Recognizing a protein surface that mixes charged, polar and oily groups is a problem of balance, since a binder must cover the nonpolar parts while replacing the water it strips from the polar ones. Here the surface belongs to a helix-turn-helix transcriptional regulator from Paenibacillus, and the binder is a nanobody. All structures and effects on binding are computed predictions, not measurements, and they may be mistaken.

The target sequence is MNTEYDEQPVPMTTMDQVIHSFADHYQLTKRESEIMNLMVVYGYSNKELASHCMISEKTVKNHIEKIRNKVGAGSTRKLLSSFIVHQFTAQ

The starting nanobody is QVQLVESGGGLVQAGGSLRLSCAASGYTSSITAMGWYRQAPGKERELVAGISLSDGSTYYADSVKGRFTISRDNAKNTVYLQMNSLKPEDTAVYYCAASTTGYGPKTYWGQGTQVTVSS

The predicted pose of the binder on its target:
Amino acid sequence: MNTEYDEQPVPMTTMDQVIHSFADHYQLTKRESEIMNLMVVYGYSNKELASHCMISEKTVKNHIEKIRNKVGAGSTRKLLSSFIVHQFTAQ
Amino acid sequence: QVQLVESGGGLVQAGGSLRLSCAASGYTSSITAMGWYRQAPGKERELVAGISLSDGSTYYADSVKGRFTISRDNAKNTVYLQMNSLKPEDTAVYYCAASTTGYGPKTYWGQGTQVTVSS
């Protein structure tokens, strides 16, 4: 819709840059950042994460728990919300 | 596009060894993990072993720990599965897989190689 009415003329922060900034802020490992990217940007389920990363679903759940602990998020929904908020505060 | 070519399968007696190879070509710079799945007739495909191309960490299914070793060569486009102390229950088609994150995450699959372990 927006391409019919106007163009986005300025450089935009890529999702890769947002993931990097979030990972630096909360000191996520490279694996944890990969899982965040797949979960947030591509909507992967735990089963899809396990298949893509070639690890067990148990290990996926462990990684997500570690990410939540580092971020201070009591649920996956709150973890995703924290990522969205970071995009607006980290500019 | 990533293409995967497996080799090294075959018929072997129980207690024997085989070494599988998987060569990746195409847009290989976006590969973040490679590994091996297997599928026996009438069963679901299962992850056997995986290796991260970012840090070299490995994963093994409990059924193969201590018997199978995944590795990659210095060129980083080829992974191997060394299978020792083979058992009849290891009989399956073995598939190489590679996962990418570049232009959207994808998993690529080889055509598979048959491993048959006779008693």
């Amino acid at each position: 819709m927006n391409t019919e009415y106007d163009e986005q003329p300025v450089p935009m922060t890529t999702m890769d840059q947002v993931i990097h900034s979030f990972a630096d802020h909360y000191q996520l490992t490279k694996r944890e950042s990969e899982i965040m990217n797949l979960m947030v940007v591509y909507g992967y389920s735990n089963k899809e994460l396990a298949s893509h990363c070639m690890i067990s679903e148990k290990t996926v759940k462990n990684h997500i728990e570690k990410i939540r602990n580092k971020v201070g998020a009591g649920s996956t929904r709150k973890l995703l919300s924290s990522f969205i908020v970071h995009q607006f505060t980290a500019q | 596009q990533v293409q995967l070519v497996e080799s090294g399968g075959g018929l072997v007696q129980a207690g024997g060894s085989l070494r599988l190879s998987c060569a990746a070509s195409g847009y290989t710079s976006s590969i973040t993990a490679m590994g091996w799945y297997r599928q026996a007739p009438g069963k679901e495909r299962e992850l056997v072993a995986g290796i991260s191309l970012s840090d070299g960490s490995t994963y093994y299914a409990d059924s193969v720990k201590g018997r199978f070793t995944i590795s990659r060569d210095n060129a980083k486009n080829t992974v191997y599965l060394q299978m020792n102390s083979l058992k009849p229950e290891d009989t399956a088609v073995y598939y190489c897989a590679a996962s990418t994150t570049g232009y959207g995450p994808k998993t690529y699959w080889g055509q598979g190689t048959q491993v048959t372990v006779s008693s």

Residues are numbered sequentially along each chain, without an antibody numbering scheme. In the starting model, Thr32 of the binder's CDR1 hydrogen-bonds to target Glu34, while Ser99 and Thr100 of CDR3 hydrogen-bond to target His52. Framework Tyr37 bonds to the backbone of target Ser51. The binder's Ala33 and Leu47 rest against target Met54, its Tyr59 against Ile55, and its Pro105 against Leu38, Tyr42 and Tyr44. Each variant is compared with the parent sequence, the best design up to that point.

Ala97Asp, in CDR3, is predicted to impair binding. The alanine only grazes target Met54, and with aspartate the model finds no reliable placement for the binder. A plausible reason is the cost of drawing a carboxylate out of water next to a nonpolar side chain. Alanine stays.

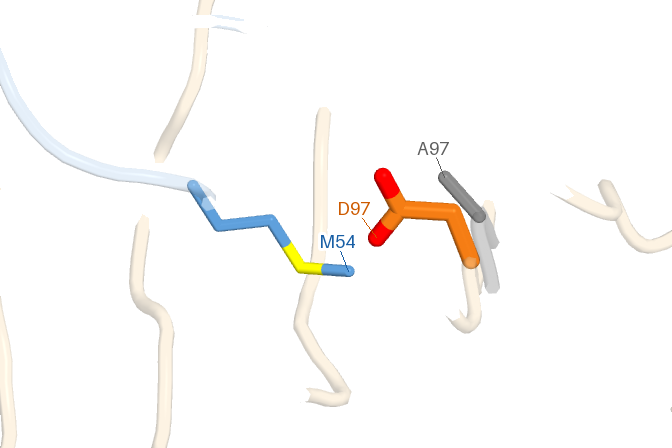
Ala97Asp beside target Met54, with the old side chain in gray, the new one in orange and the target in blue. Each close-up shows one of several predicted models, with close polar atoms joined by dashes; the text counts only contacts that most of the models share.

Thr101Ala/Thr107Asn, both in CDR3, is predicted to improve binding. Asn107 hydrogen-bonds to target Ser51, where threonine merely brushed His52, and position 101 remains in light contact. The binder shifts, so that its Thr32 bonds to target His52, its Ser54 bonds to Glu34 and its Ala97 packs against Met54, while its Pro105 leaves Leu38 and Tyr42. The longer reach of the amide may matter, but neither mutation can be credited alone. Both enter the parent sequence.

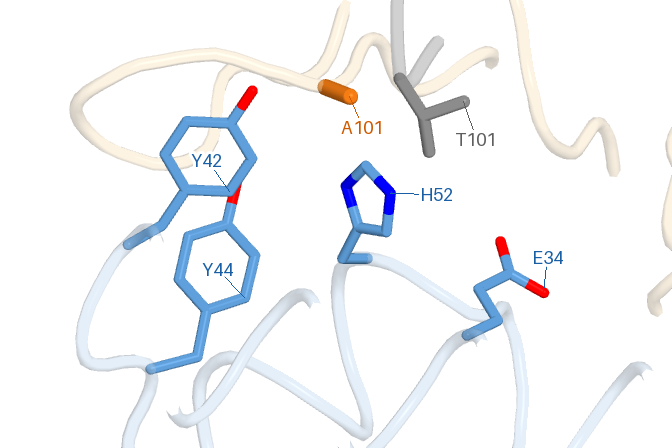
Thr101Ala with target Glu34, Tyr42, Tyr44 and His52.

Gly50Val/Ser99Phe is predicted to destabilize the complex severely. In the parent sequence, Gly50 of CDR2 lies at the edge of target Met54, and Ser99 packs against target His52 and bonds to its backbone. The variant has no dependable pose. Both mutations add bulk and one removes a hydroxyl, so crowding or a lost hydrogen bond could be responsible. Neither is kept.

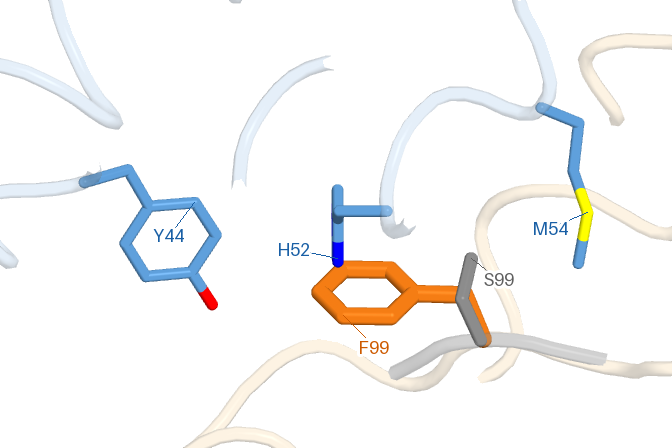
Ser99Phe, laid onto the parent pose, with target Tyr44, His52 and Met54.

Ala97Asn is expected to hurt substantially. Asparagine still packs against target Met54, but the binder moves. Its Thr32 trades target His52 for Glu34, its Ala33 loses Cys53 and its Leu47 loses Ile55, although Gly104 and Pro105 gain contacts with target Tyr42 and Leu38. Since the neutral amide fares poorly, as the acid did, size or polarity seems a likelier explanation than charge alone. Ala97 is retained.

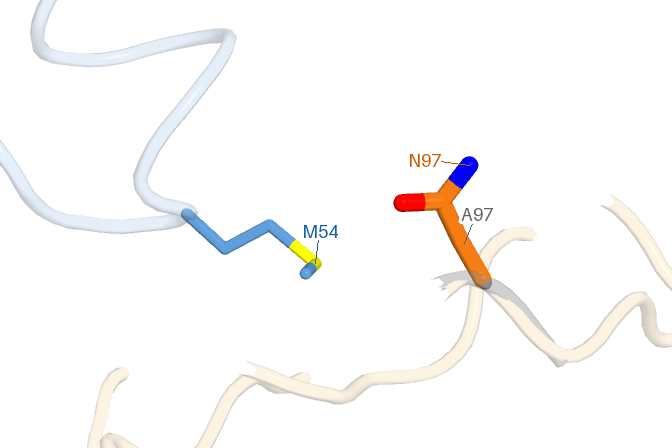
Ala97Asn near target Met54, with the parent binder laid onto the new pose.

Tyr103Pro, in CDR3, is predicted to stabilize the complex. Both residues pack against target Tyr42. Elsewhere, binder Asn107 adds a hydrogen bond to the backbone of target Ser51, and the backbone of binder Thr100 gives up its bond to His52. This exchange does not clearly explain the gain, though proline may help by restricting the loop's conformations. The mutation is carried forward.

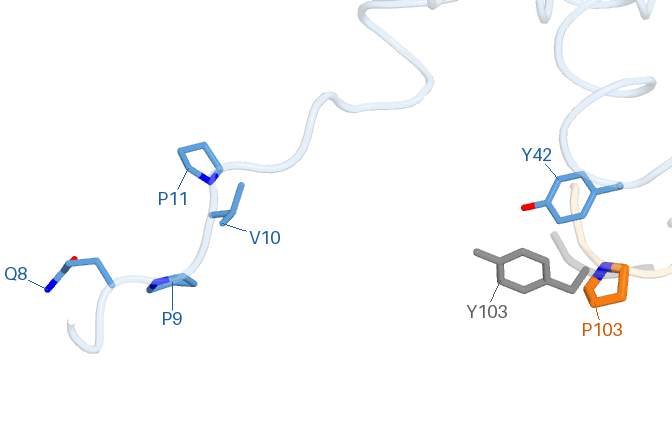
Tyr103Pro with target Tyr42 and the stretch from Gln8 to Pro11.

The CDR2 mutation Ser57Arg is expected to hurt. Serine makes only glancing contact with target Arg31, whereas arginine brings a second positive charge close to it. The repulsion probably outweighs new packing between binder Ala101 and target Tyr42, and the parent sequence keeps serine.

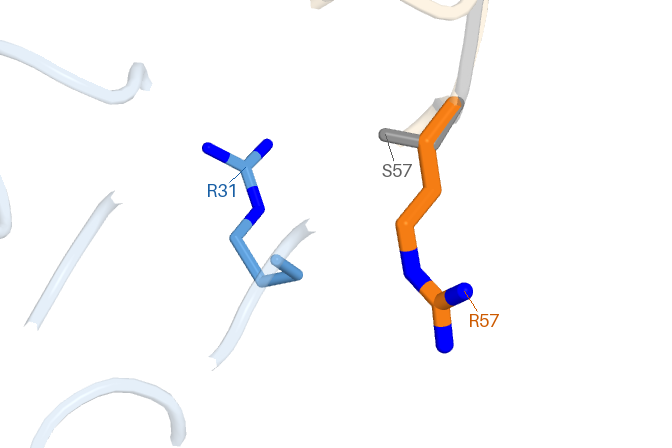
Ser57Arg near target Arg31, with the parent binder laid onto the new pose.

Ala33Asn, in CDR1, is expected to help. Alanine packs against target Cys53 and Met54. Asparagine gives up the methionine contact but keeps the cysteine, and it hydrogen-bonds to target Arg31, Glu34 and the backbone of His52. An amide both donates and accepts hydrogen bonds, which likely lets it serve oppositely charged neighbors while being repelled by neither. Asn33 joins the parent sequence.

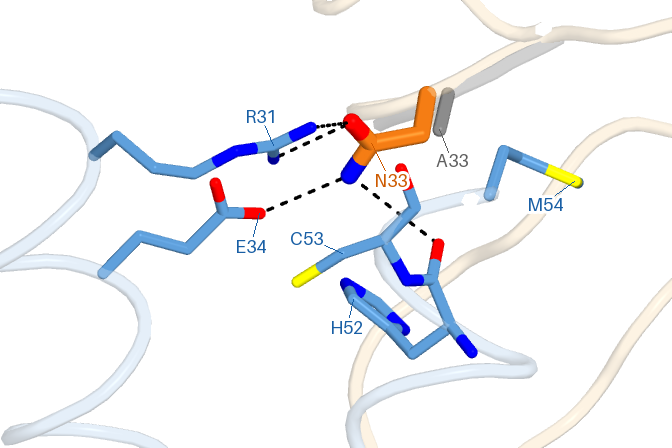
Ala33Asn among target Arg31, Glu34, His52, Cys53 and Met54.

Gly35Ala, also in CDR1, is predicted to impair binding. The added methyl group packs against target Met54, which glycine scarcely reaches, and binder Asn33 picks up contact with it too. However, the binder's Tyr37 and Ala97 both lose their packing on that methionine. Glycine apparently leaves the room that lets Met54 settle against these residues, and it is kept.

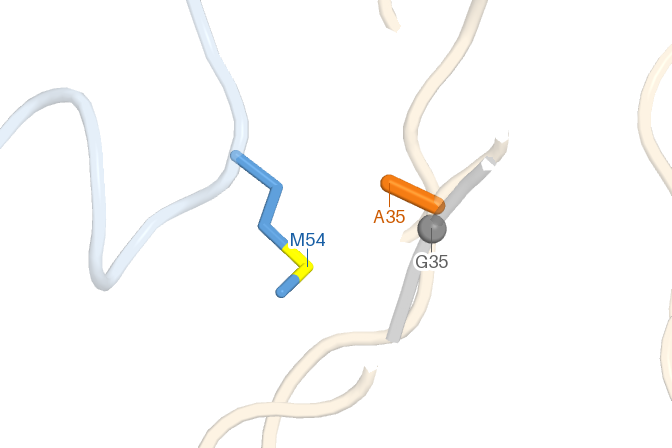
Gly35Ala next to target Met54.

Ser52Asp, in CDR2, is predicted to destabilize the complex markedly. Serine is only just in contact with target Arg31. Aspartate packs against that arginine and forms a salt bridge with it, but also comes close to the negative charge of target Glu34. Repulsion and the cost of dehydrating the carboxylate may together exceed what the ion pair returns. The variant is set aside.

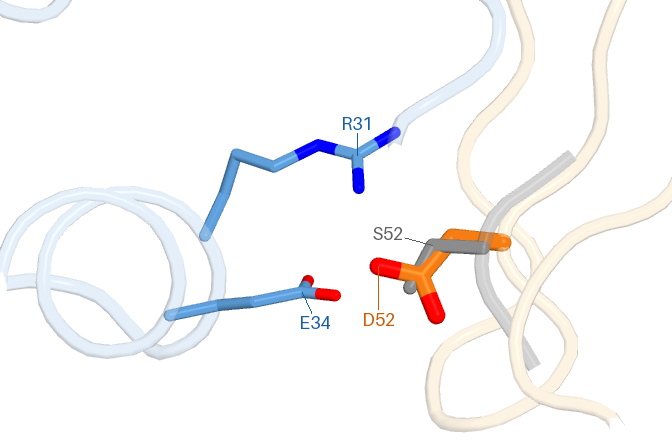
Ser52Asp with target Arg31 and Glu34.

Asp55Glu, in the same loop, is predicted to leave binding about the same. Aspartate hardly reaches target Arg31, while the longer glutamate packs against it and bonds to its backbone. Binder Thr32 also gains a bond to target Glu34. These contacts bring no evident benefit, perhaps because ordering a flexible side chain has its own cost. Asp55 remains.

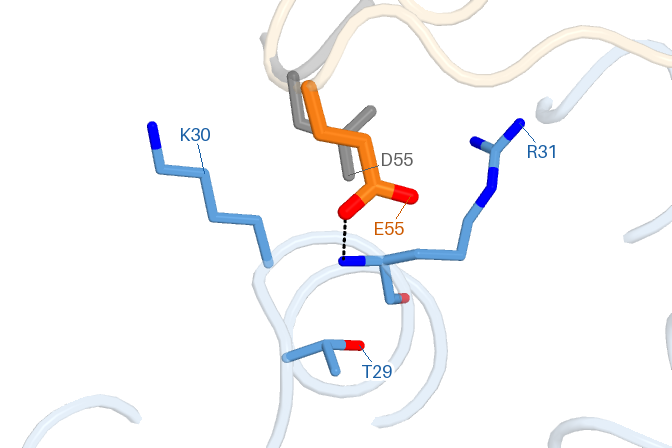
Asp55Glu beside target Thr29, Lys30 and Arg31.

Asn33Val/Asn107Ile is expected to hurt. Val33 packs against target Cys53 and Met54 but cannot make the hydrogen bonds to Arg31, Glu34 and His52. Ile107 likewise replaces hydrogen bonding to target Ser51 with simple packing, and binder Pro105 gains contact with target His52. Nonpolar contact seems a poor substitute for these bonds, though the loss cannot be divided between the two positions. Both asparagines stay.

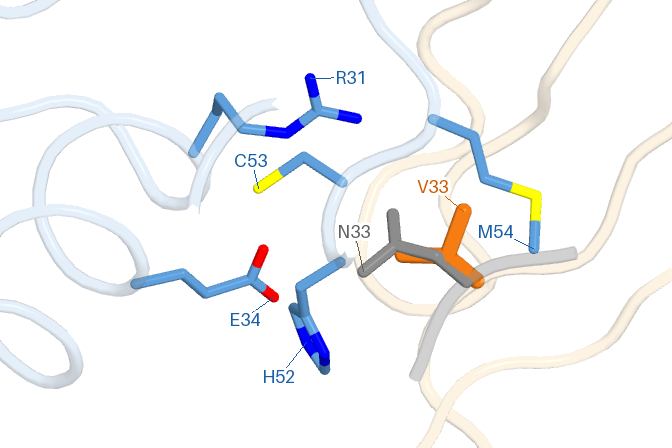
Asn33Val with target Arg31, Glu34, His52, Cys53 and Met54.

With Ser52Ala, predicted binding is essentially unchanged. Alanine skims target Arg31 as serine does, although binder Tyr37 loses its packing on target Met54. The hydroxyl thus appears dispensable, which suggests that the earlier aspartate suffers from what it introduces more than from what it removes. The parent sequence stands.

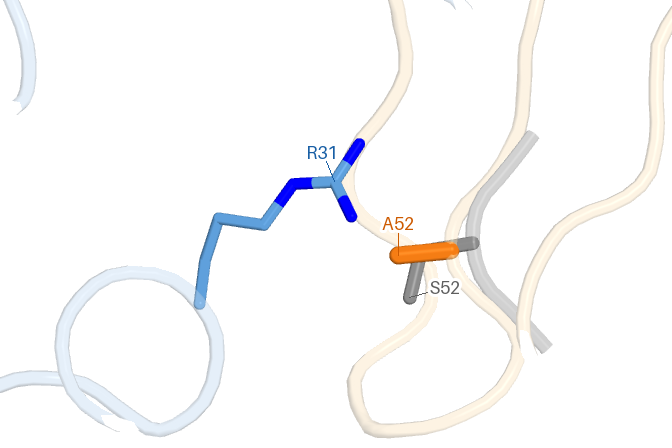
Ser52Ala near target Arg31.

Tyr59Ser, in CDR2, is expected neither to help nor to hurt appreciably. The tyrosine lies against target Ile55 and Ser56, whereas serine hydrogen-bonds to the backbone of target Met54. One kind of contact may roughly compensate for the other, and tyrosine is retained.

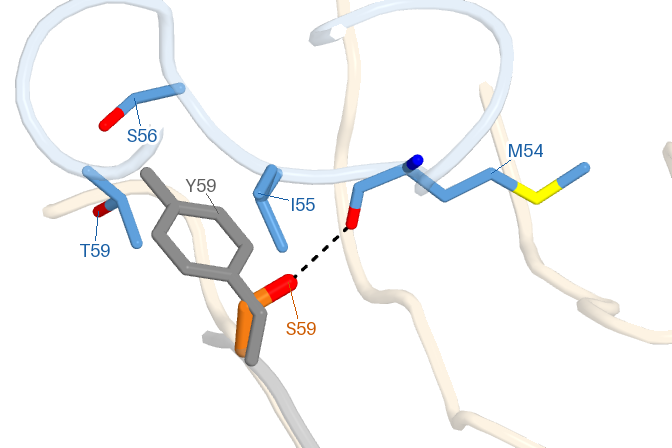
Tyr59Ser with target Met54, Ile55, Ser56 and Thr59.

Gly35Glu is predicted to impair binding greatly. Where glycine sits lightly beside target Met54, glutamate leaves the model without a convincing pose. Given that even a methyl group is unfavorable here, lack of space is a likely cause, possibly compounded by burial of a charge. The mutation is discarded.

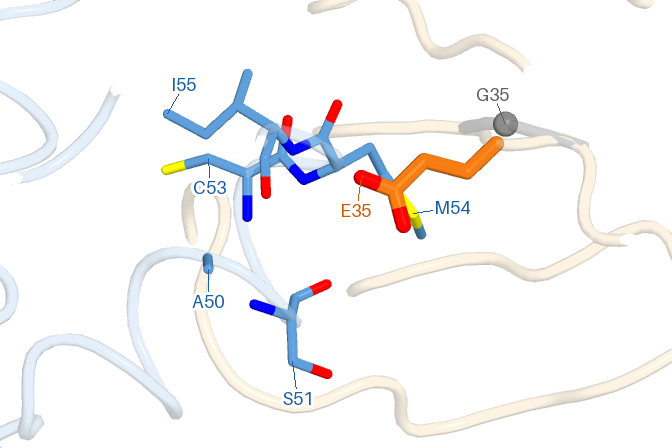
Gly35Glu, laid onto the parent pose, with target Ala50, Ser51, Cys53, Met54 and Ile55.

Gly102Ser, in CDR3, has little predicted effect on the stability of the complex. Glycine brushes target Tyr42, and serine makes no consistent contact with the target. Binder Asn107 loses its bond to the backbone of target Ser51, at no apparent cost. Position 102 seems peripheral and stays glycine.

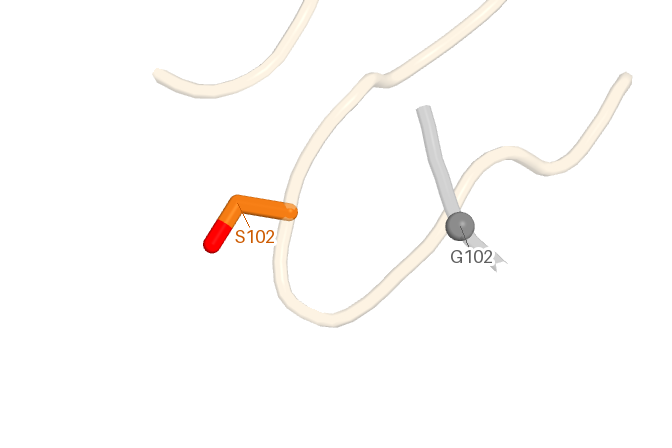
Gly102Ser, with the parent binder laid onto the new pose and no target residue close enough to draw.

Ala98Ser is likewise expected to make little difference. Both side chains at this CDR3 position have only marginal contact with target Met54, so the added hydroxyl probably has little to gain or disturb. It is not adopted.

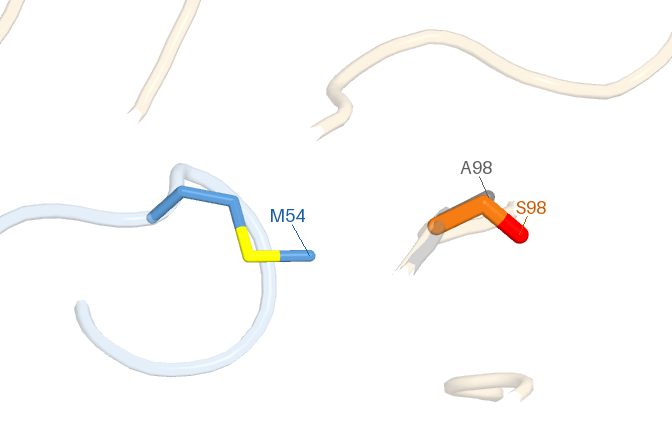
Ala98Ser near target Met54.

The best design overall carries Ala33Asn/Thr101Ala/Tyr103Pro/Thr107Asn. It is predicted to bind far better than the starting nanobody, and its interface is modelled with confidence.

Its sequence is QVQLVESGGGLVQAGGSLRLSCAASGYTSSITNMGWYRQAPGKERELVAGISLSDGSTYYADSVKGRFTISRDNAKNTVYLQMNSLKPEDTAVYYCAASTAGPGPKNYWGQGTQVTVSS

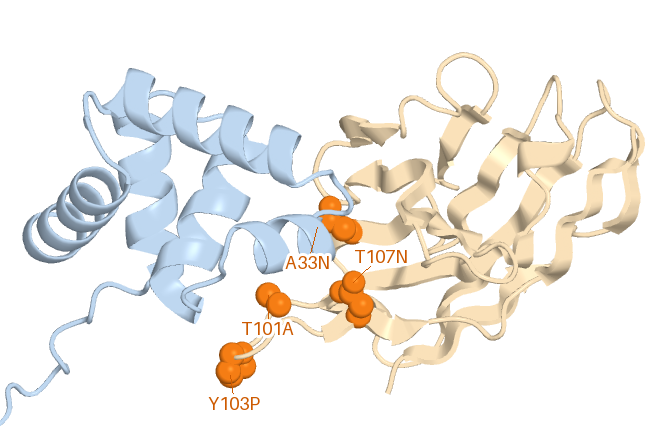
The whole final complex, with the target in pale blue, the binder in pale orange and the side chains that differ from the start as orange spheres.

Against this target, the predictions favor neutral hydrogen-bonding groups at the polar contacts. An amide at binder position 33 serves target Arg31, Glu34 and the His52 backbone together. Thr32 and Ser99 also bond to target His52, and Asn107 bonds to target Ser51, although the evidence for positions 99 and 107 comes from paired mutations.

Around target Met54, the predictions favor packing by binder Tyr37, Leu47 and a small, nonpolar Ala97, with glycine at 35 to leave room. In CDR3 they prefer proline to tyrosine at 103, against target Tyr42, while Pro105 covers target Tyr44. Positions 55, 59, 98 and 102 tolerate the substitutions tried, as position 52 tolerates alanine.

The changes the predictions disfavor are larger side chains at 35, larger polar ones at 97, added bulk at 50 and 99 together, and nonpolar replacements for both asparagines at once. They also disfavor a positive charge at 57, near target Arg31, and a negative charge at 52, where the salt bridge to that arginine comes with the unwelcome proximity of target Glu34.